The binder in this tutorial covers a surface formed mainly by one helix and several neighbouring loops of its target, a CheY-like response regulator receiver domain from Phenylobacterium. The helix carries both nonpolar and acidic side chains, and the loops mix charged, polar and nonpolar ones.

Target sequence: MSPPLAEVPQLIAVIEDDRAVLDALEFALETQGYAVCAFEGGRQALSSGSIDEADCLVIDYAMPDIDGIALLQALRQRGLTCPAIIIASTPTPQCRKGAAALHAQLLEKPLMQDVLGERIRQVLAPR

The starting design is a 90-residue helical minibinder: QDELEILEKEFWRLMELVKEIKKSFKKDKKSPSEEEIKELLKNAISLYITLYQMLKDDDPVSEEELEELLEEFFKNFEKFEKKVKEYLKQ

Folding the sequences together gives this model.
Amino acid sequence: MSPPLAEVPQLIAVIEDDRAVLDALEFALETQGYAVCAFEGGRQALSSGSIDEADCLVIDYAMPDIDGIALLQALRQRGLTCPAIIIASTPTPQCRKGAAALHAQLLEKPLMQDVLGERIRQVLAPR
Amino acid sequence: QDELEILEKEFWRLMELVKEIKKSFKKDKKSPSEEEIKELLKNAISLYITLYQMLKDDDPVSEEELEELLEEFFKNFEKFEKKVKEYLKQ
């Protein structure tokens, strides 16, 4: 069963507290053919039911309300199992361990070229 | 700071150009010009996000790296803008 390729674009949830970055990420992914649900922070993402429909999560690590690893852990406990990509500037060993424990991909800033788009395609590729 | 403000203005111009070119990309068929414009667009957005975060975080990243990325952004944007304008003239 492979419904994502039929009629509906795959939905990427982007969680980033900086609106300018969030808008740029949303724009980038939409130009690549994805639907995007955008959240300005971890608490907004946690309070939303729409994130449950995401096919992939893109989460900025450094957010003032809740860091990206803690957010992903909470979403996993809530039942979300879709692939996740954590974006971090200088990931600490704790961040790396957390991402690995949650089976999330880790991308280090700066994001050169289309690294994010390539990783999203990779985690969403059919088997 | 002034660099961040300039960068934000350039990104706004990028978004306006994309709105115009999206209307022209209809037709079903991809062309080499469309593919080149899309690649330049992806590069511009990626560079913008990286530069914006480096400048916004006030993180002491290598000043040499910052200057190199800024130069790359503006060179890539100049190419993008030129290609978009050429495409729209057709």

All structures and binding outcomes here are predictions computed by a model, not experimental measurements. Each variant is made from the incumbent, the best design so far, and compared with it. The first incumbent is the starting design, which the model cannot place reliably on the target.

What happens with L55R, in the binder's second helix?

Result: The variant is disfavored by the calculation. A nonpolar side chain becomes a long, positive one, but neither design has a dependable pose, so contacts cannot explain the difference.

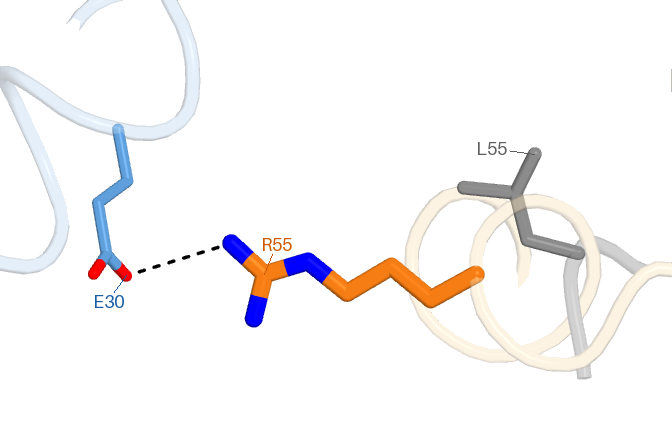
L55R near target E30, with the old binder laid onto the new pose; in the close-ups, the old side chain is gray, the new one orange and target residues blue. In every panel, a dashed line is a polar contact in that particular model; the discussion ignores those that don't recur across predictions.

How does N43L, in the same helix, fare?

Result: Predicted affinity decreases. Trading a polar amide for a hydrophobic side chain leaves the binder's placement unresolved.

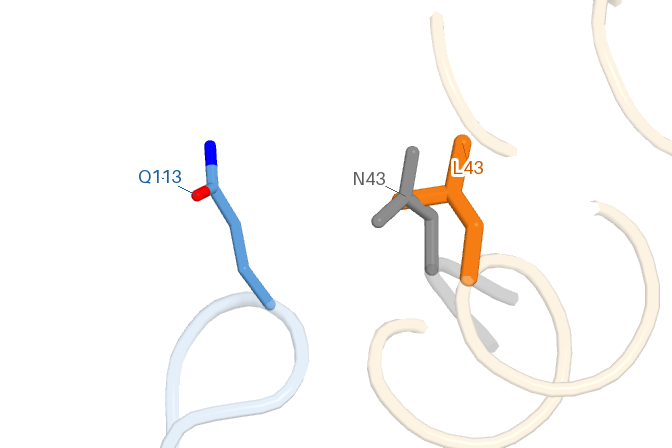
N43L, shown with target Q113.

What does I49V, also in the second helix, do?

Result: This is a poorer predicted binder. Valine keeps isoleucine's branching with one carbon fewer, but there is still no trustworthy interface in which to judge its fit.

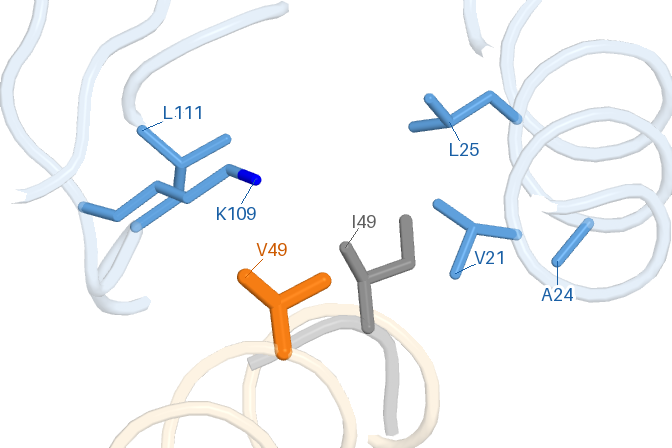
I49V, shown with target V21, A24, L25, K109 and L111.

How does the calculation treat V18L, in the binder's first helix?

Result: The edit is predicted to diminish binding. The side chain grows and stays nonpolar, while the pose remains too uncertain to suggest a cause.

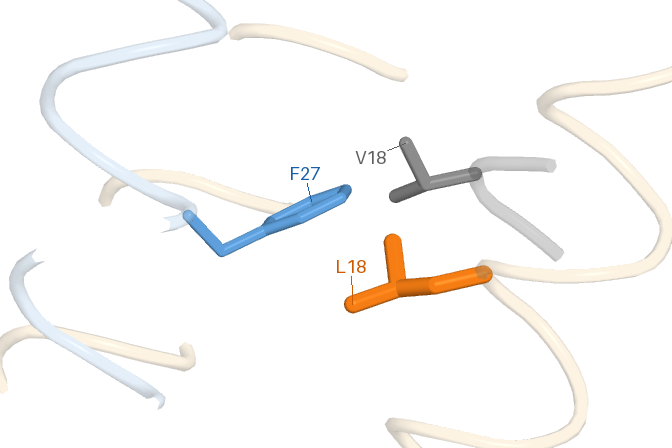
V18L, shown with target F27.

What follows from L41N, in the second helix?

Result: The calculation disfavors it. Asparagine is more polar than leucine and less suited to a helix, though without a settled pose either explanation is a guess. The starting design remains the incumbent.

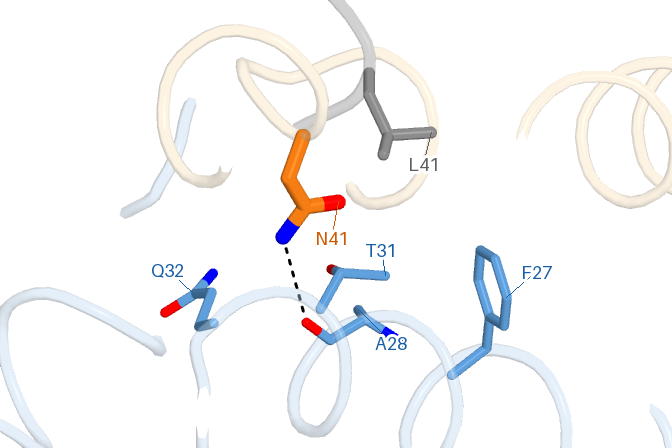
L41N, shown with target F27, A28, T31 and Q32.

What about D59L, in the loop after the second helix?

Result: Predicted affinity increases greatly, and the variant becomes the incumbent. The binder now has a well-defined pose, in which L59 rests against target K109 and P110. Proline's ring and the carbon stretch of lysine both offer nonpolar surface. Leucine can cover that surface without the cost of stripping water from an aspartate, which plausibly explains the gain.

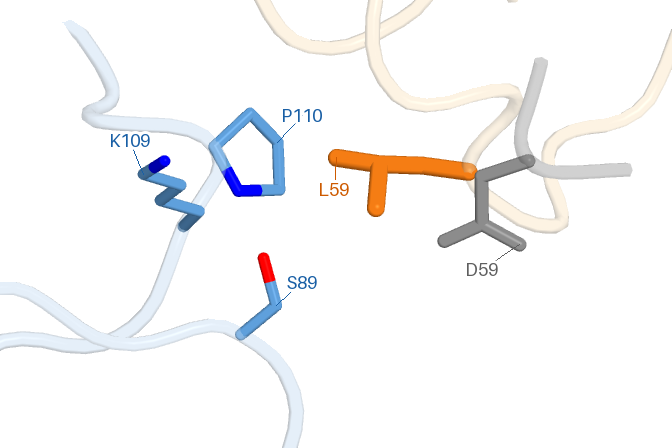
D59L with target S89, K109 and P110, the old binder laid onto the new pose.

What is the effect of L14I, in the first helix?

Result: Predicted binding is essentially unchanged, and the incumbent stays. Binder L14 lies against target F27, whereas isoleucine only grazes the ring. That particular contact appears to contribute little.

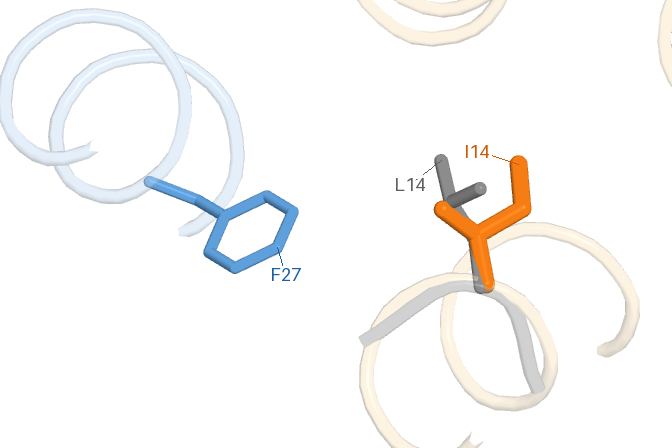
L14I, shown with target F27.

How does I49M, in the second helix, compare with the incumbent?

Result: It is a far poorer predicted binder. Binder I49 nestles among target A24, L25 and L111, a hydrophobic patch between helix and loop. With methionine, the model can no longer place the binder reliably. The patch seems to need isoleucine's shape as well as its nonpolar character. The smaller valine was also disfavored, although that comparison lacked a reliable pose.

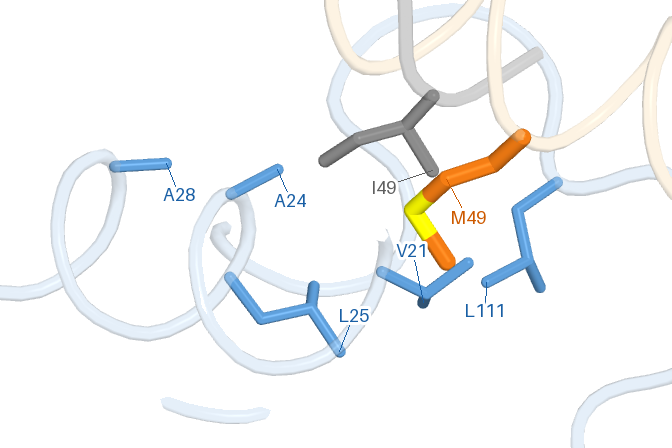
I49M, shown with target V21, A24, L25, A28 and L111.

What does Y52N, one helical turn further on, do?

Result: Predicted affinity decreases. Binder Y52 covers target D18, A20 and V21 and forms a hydrogen bond with D18, while asparagine keeps only the contact with V21. A short, polar side chain is probably a poor partner for the nonpolar A20 and V21.

The rest of the interface shifts too. Binder I45 and Y48 gain contacts with target A24 and A20, respectively, but binder F11, L41 and K42 lose their packing against target F27, T31 and D114. Binder E8 also comes close to the like charge of target D18.

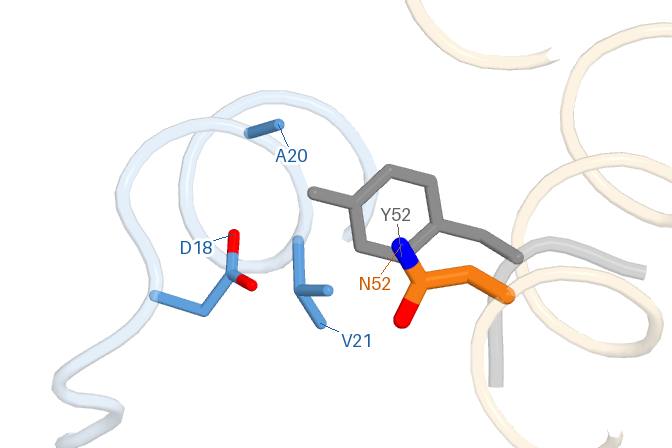
Y52N, shown with target D18, A20 and V21.

What happens when K56L and D57H are made together, late in the second helix?

Result: The pair is strongly disfavored by the calculation. In the incumbent, binder K56 forms a salt bridge with target D18, and binder D57 forms one with target K109. Leucine merely brushes target D18 and V21, and histidine makes no lasting contact. Losing these matched charges is the likely cause, but the loss cannot be divided between the edits.

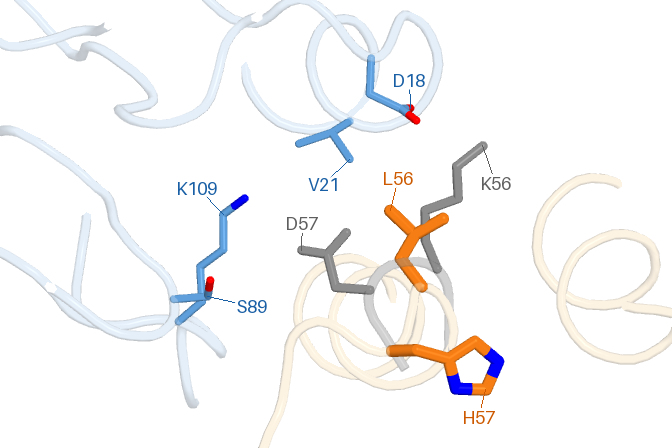
D57H and K56L, shown with target D18, V21, S89 and K109.

How does M15L, in the first helix, fare?

Result: It is predicted to diminish binding. Both methionine and leucine lie against target F27, so the contacts do not account for the difference.

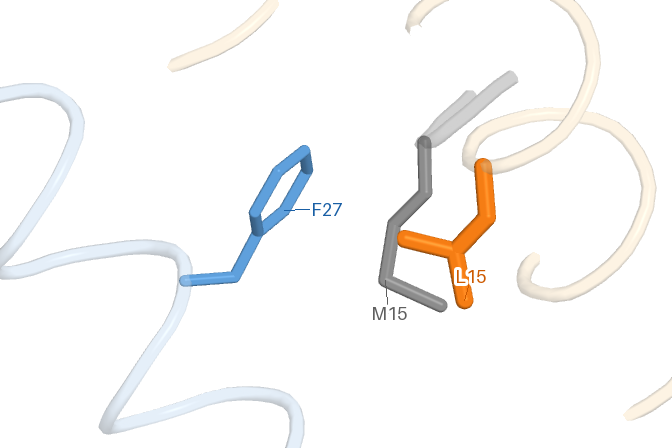
M15L, shown with target F27.

What comes of combining F11M, in the first helix, with D57E, in the second?

Result: The calculation has no real preference, and the incumbent stays. Binder F11 touches target A24 and F27, whereas methionine retains only A24. Glutamate at 57 preserves the salt bridge to target K109, packs against that lysine and adds a hydrogen bond to target S89. Elsewhere, binder M15 reaches target D23, and binder M54 reaches target M112. Either both edits are tolerated or a gain from one offsets a loss from the other.

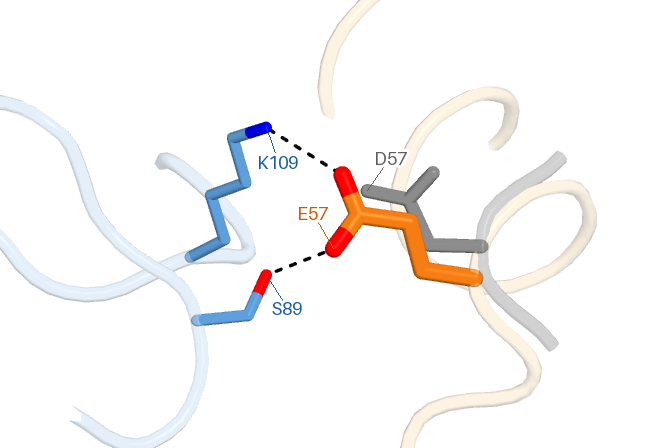
D57E, shown with target S89 and K109.

What is the effect of Y48M, in the second helix?

Result: Predicted affinity decreases sharply. Binder Y48 sits against target A24, while methionine finds no steady partner. Binder F11 also loses target F27, and binder I49 loses target L111. New contacts, including a salt bridge from binder K22 to target E30, evidently do not compensate. A broad, rigid ring may cover the small alanine and support the surrounding packing in a way that a flexible chain cannot.

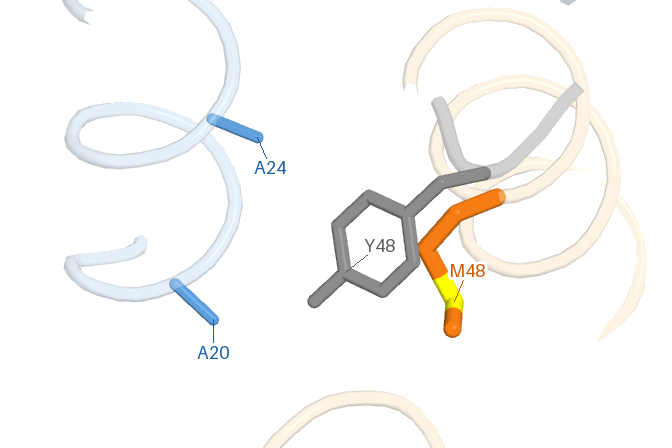
Y48M, shown with target A20 and A24.

How do M15K, in the first helix, and K82R, in the third, fare together?

Result: The variant is a better predicted binder, and both edits pass into the new incumbent. Lysine at 15 keeps methionine's contact with target F27 and adds a salt bridge to target D23, so its carbon chain and its charged tip each have a partner. Binder I45 also gains a contact with target T31.

Position 82 makes no steady target contact with either side chain. The new salt bridge is therefore the more obvious explanation, but the paired edits leave the credit uncertain.

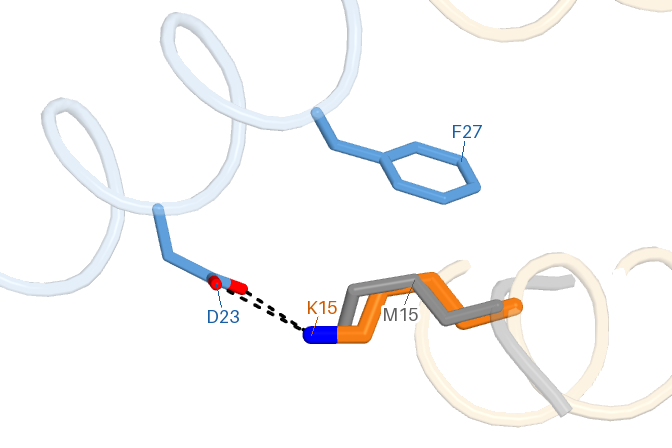
M15K, shown with target D23 and F27.

What about V18Y, in the first helix, together with K42R, in the second?

Result: Predicted affinity holds about level, and neither edit is kept. Tyrosine at binder position 18 meets target F27, as valine does. Binder K42 forms a salt bridge with target D114 but also lies near the positive target R121. Arginine gives up both the attraction and the repulsion, which may roughly cancel. Meanwhile, binder L41 gains target F27, and binder I45 loses target T31.

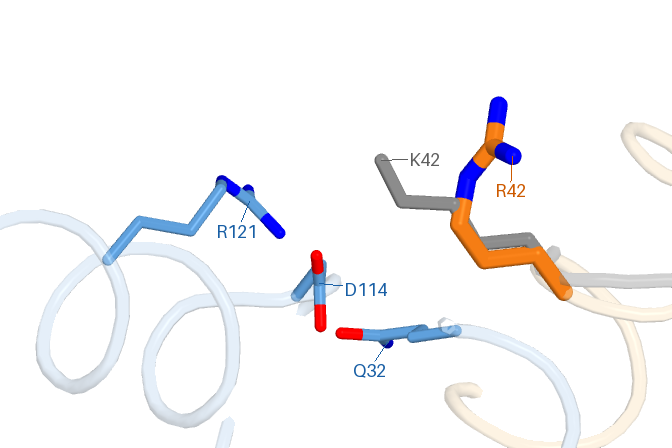
K42R, shown with target Q32, D114 and R121.

What does K15E, in the first helix, do?

Result: The calculation disfavors this edit. Glutamate still touches target F27, but the salt bridge to target D23 disappears. Binder L14 gains packing against target F27 and binder Y52 gains a hydrogen bond to target D18, without making up the loss. This single edit supports a preference for positive over negative charge beside target D23.

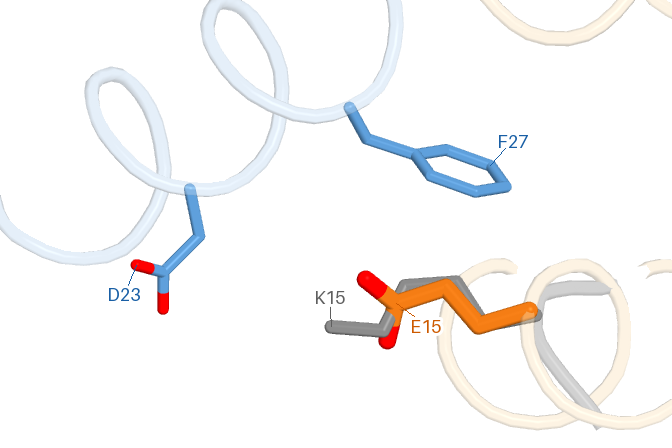
K15E, shown with target D23 and F27.

How does I45L, in the second helix, compare?

Result: It is about as good a predicted binder as the incumbent, which stays. Both side chains pack against target F27, A28 and T31. Added contacts from binder F11 to target D23 and from binder L69 to target M112 bring no clear benefit. This site seems to accept either branched hydrophobic shape.

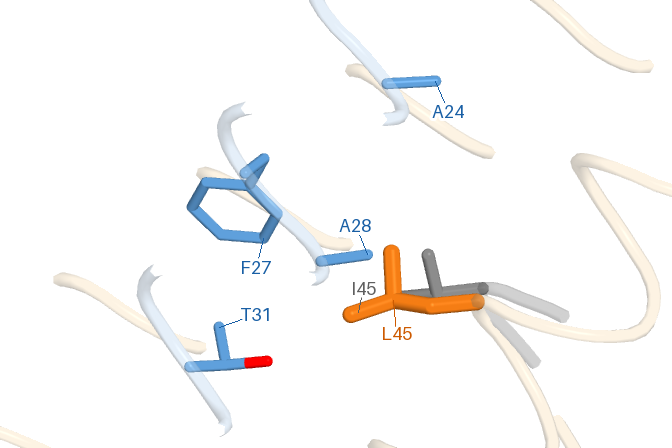
I45L, shown with target A24, F27, A28 and T31.

What happens with Y52M, in the same helix?

Result: The edit is predicted to boost binding, and it is carried forward. In the previous incumbent, binder Y52 rests on target A20 and V21 without a hydrogen bond to D18. Methionine touches A20 and V21 only lightly. Binder K56 gains packing against target D18, while binder I49 loses target L111.

These contacts do not fully explain the gain. Removing the ring may give binder K56 more room, but asparagine also removes it and was disfavored in an earlier incumbent. The position may suit a slim side chain that remains nonpolar.

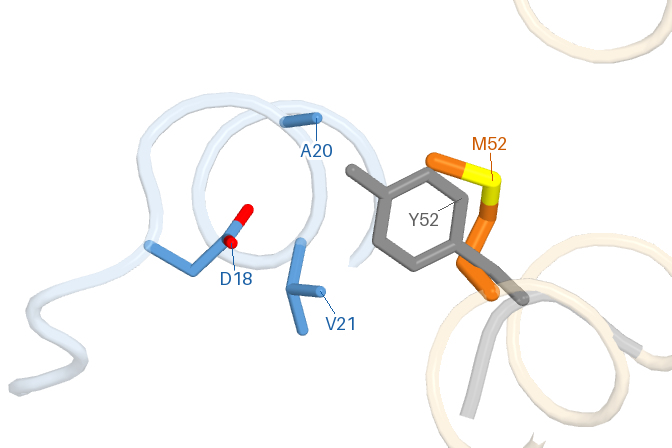
Y52M, shown with target D18, A20 and V21.

The best design overall carries M15K, Y52M, D59L and K82R. It has a confidently modelled interface and is a far better predicted binder than the starting design.

Final sequence: QDELEILEKEFWRLKELVKEIKKSFKKDKKSPSEEEIKELLKNAISLYITLMQMLKDDLPVSEEELEELLEEFFKNFEKFERKVKEYLKQ

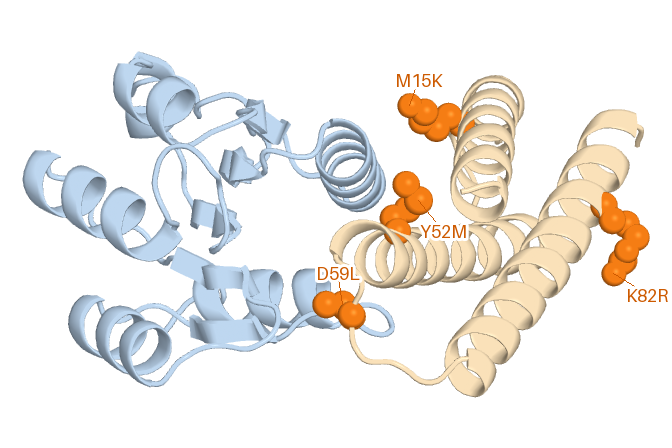
The final complex, with the target in pale blue, the binder in pale orange and the side chains that differ from the start as orange spheres.

The predictions favor a hydrophobic core against the target's helix: isoleucine at binder position 49 on target A24 and L25, tyrosine at 48 on target A24, and isoleucine or leucine at 45 on target F27, A28 and T31. At binder position 52, they prefer methionine to tyrosine. Along the target's loops, leucine at 59 covers K109 and P110 and brings the clearest gain. Binder S46, T50 and Q53 add modelled hydrogen bonds to the backbone of target Q113 and L111, although no variant tests them.

Around that core, the predictions favor complementary charges: lysine at binder position 15 for target D23, lysine at 56 for target D18, and an acidic side chain at 57 for target K109. They argue against methionine at binder position 48 or 49, asparagine at 52, leucine or glutamate at 15, aspartate at 59, and removing the charges at 56 and 57 together.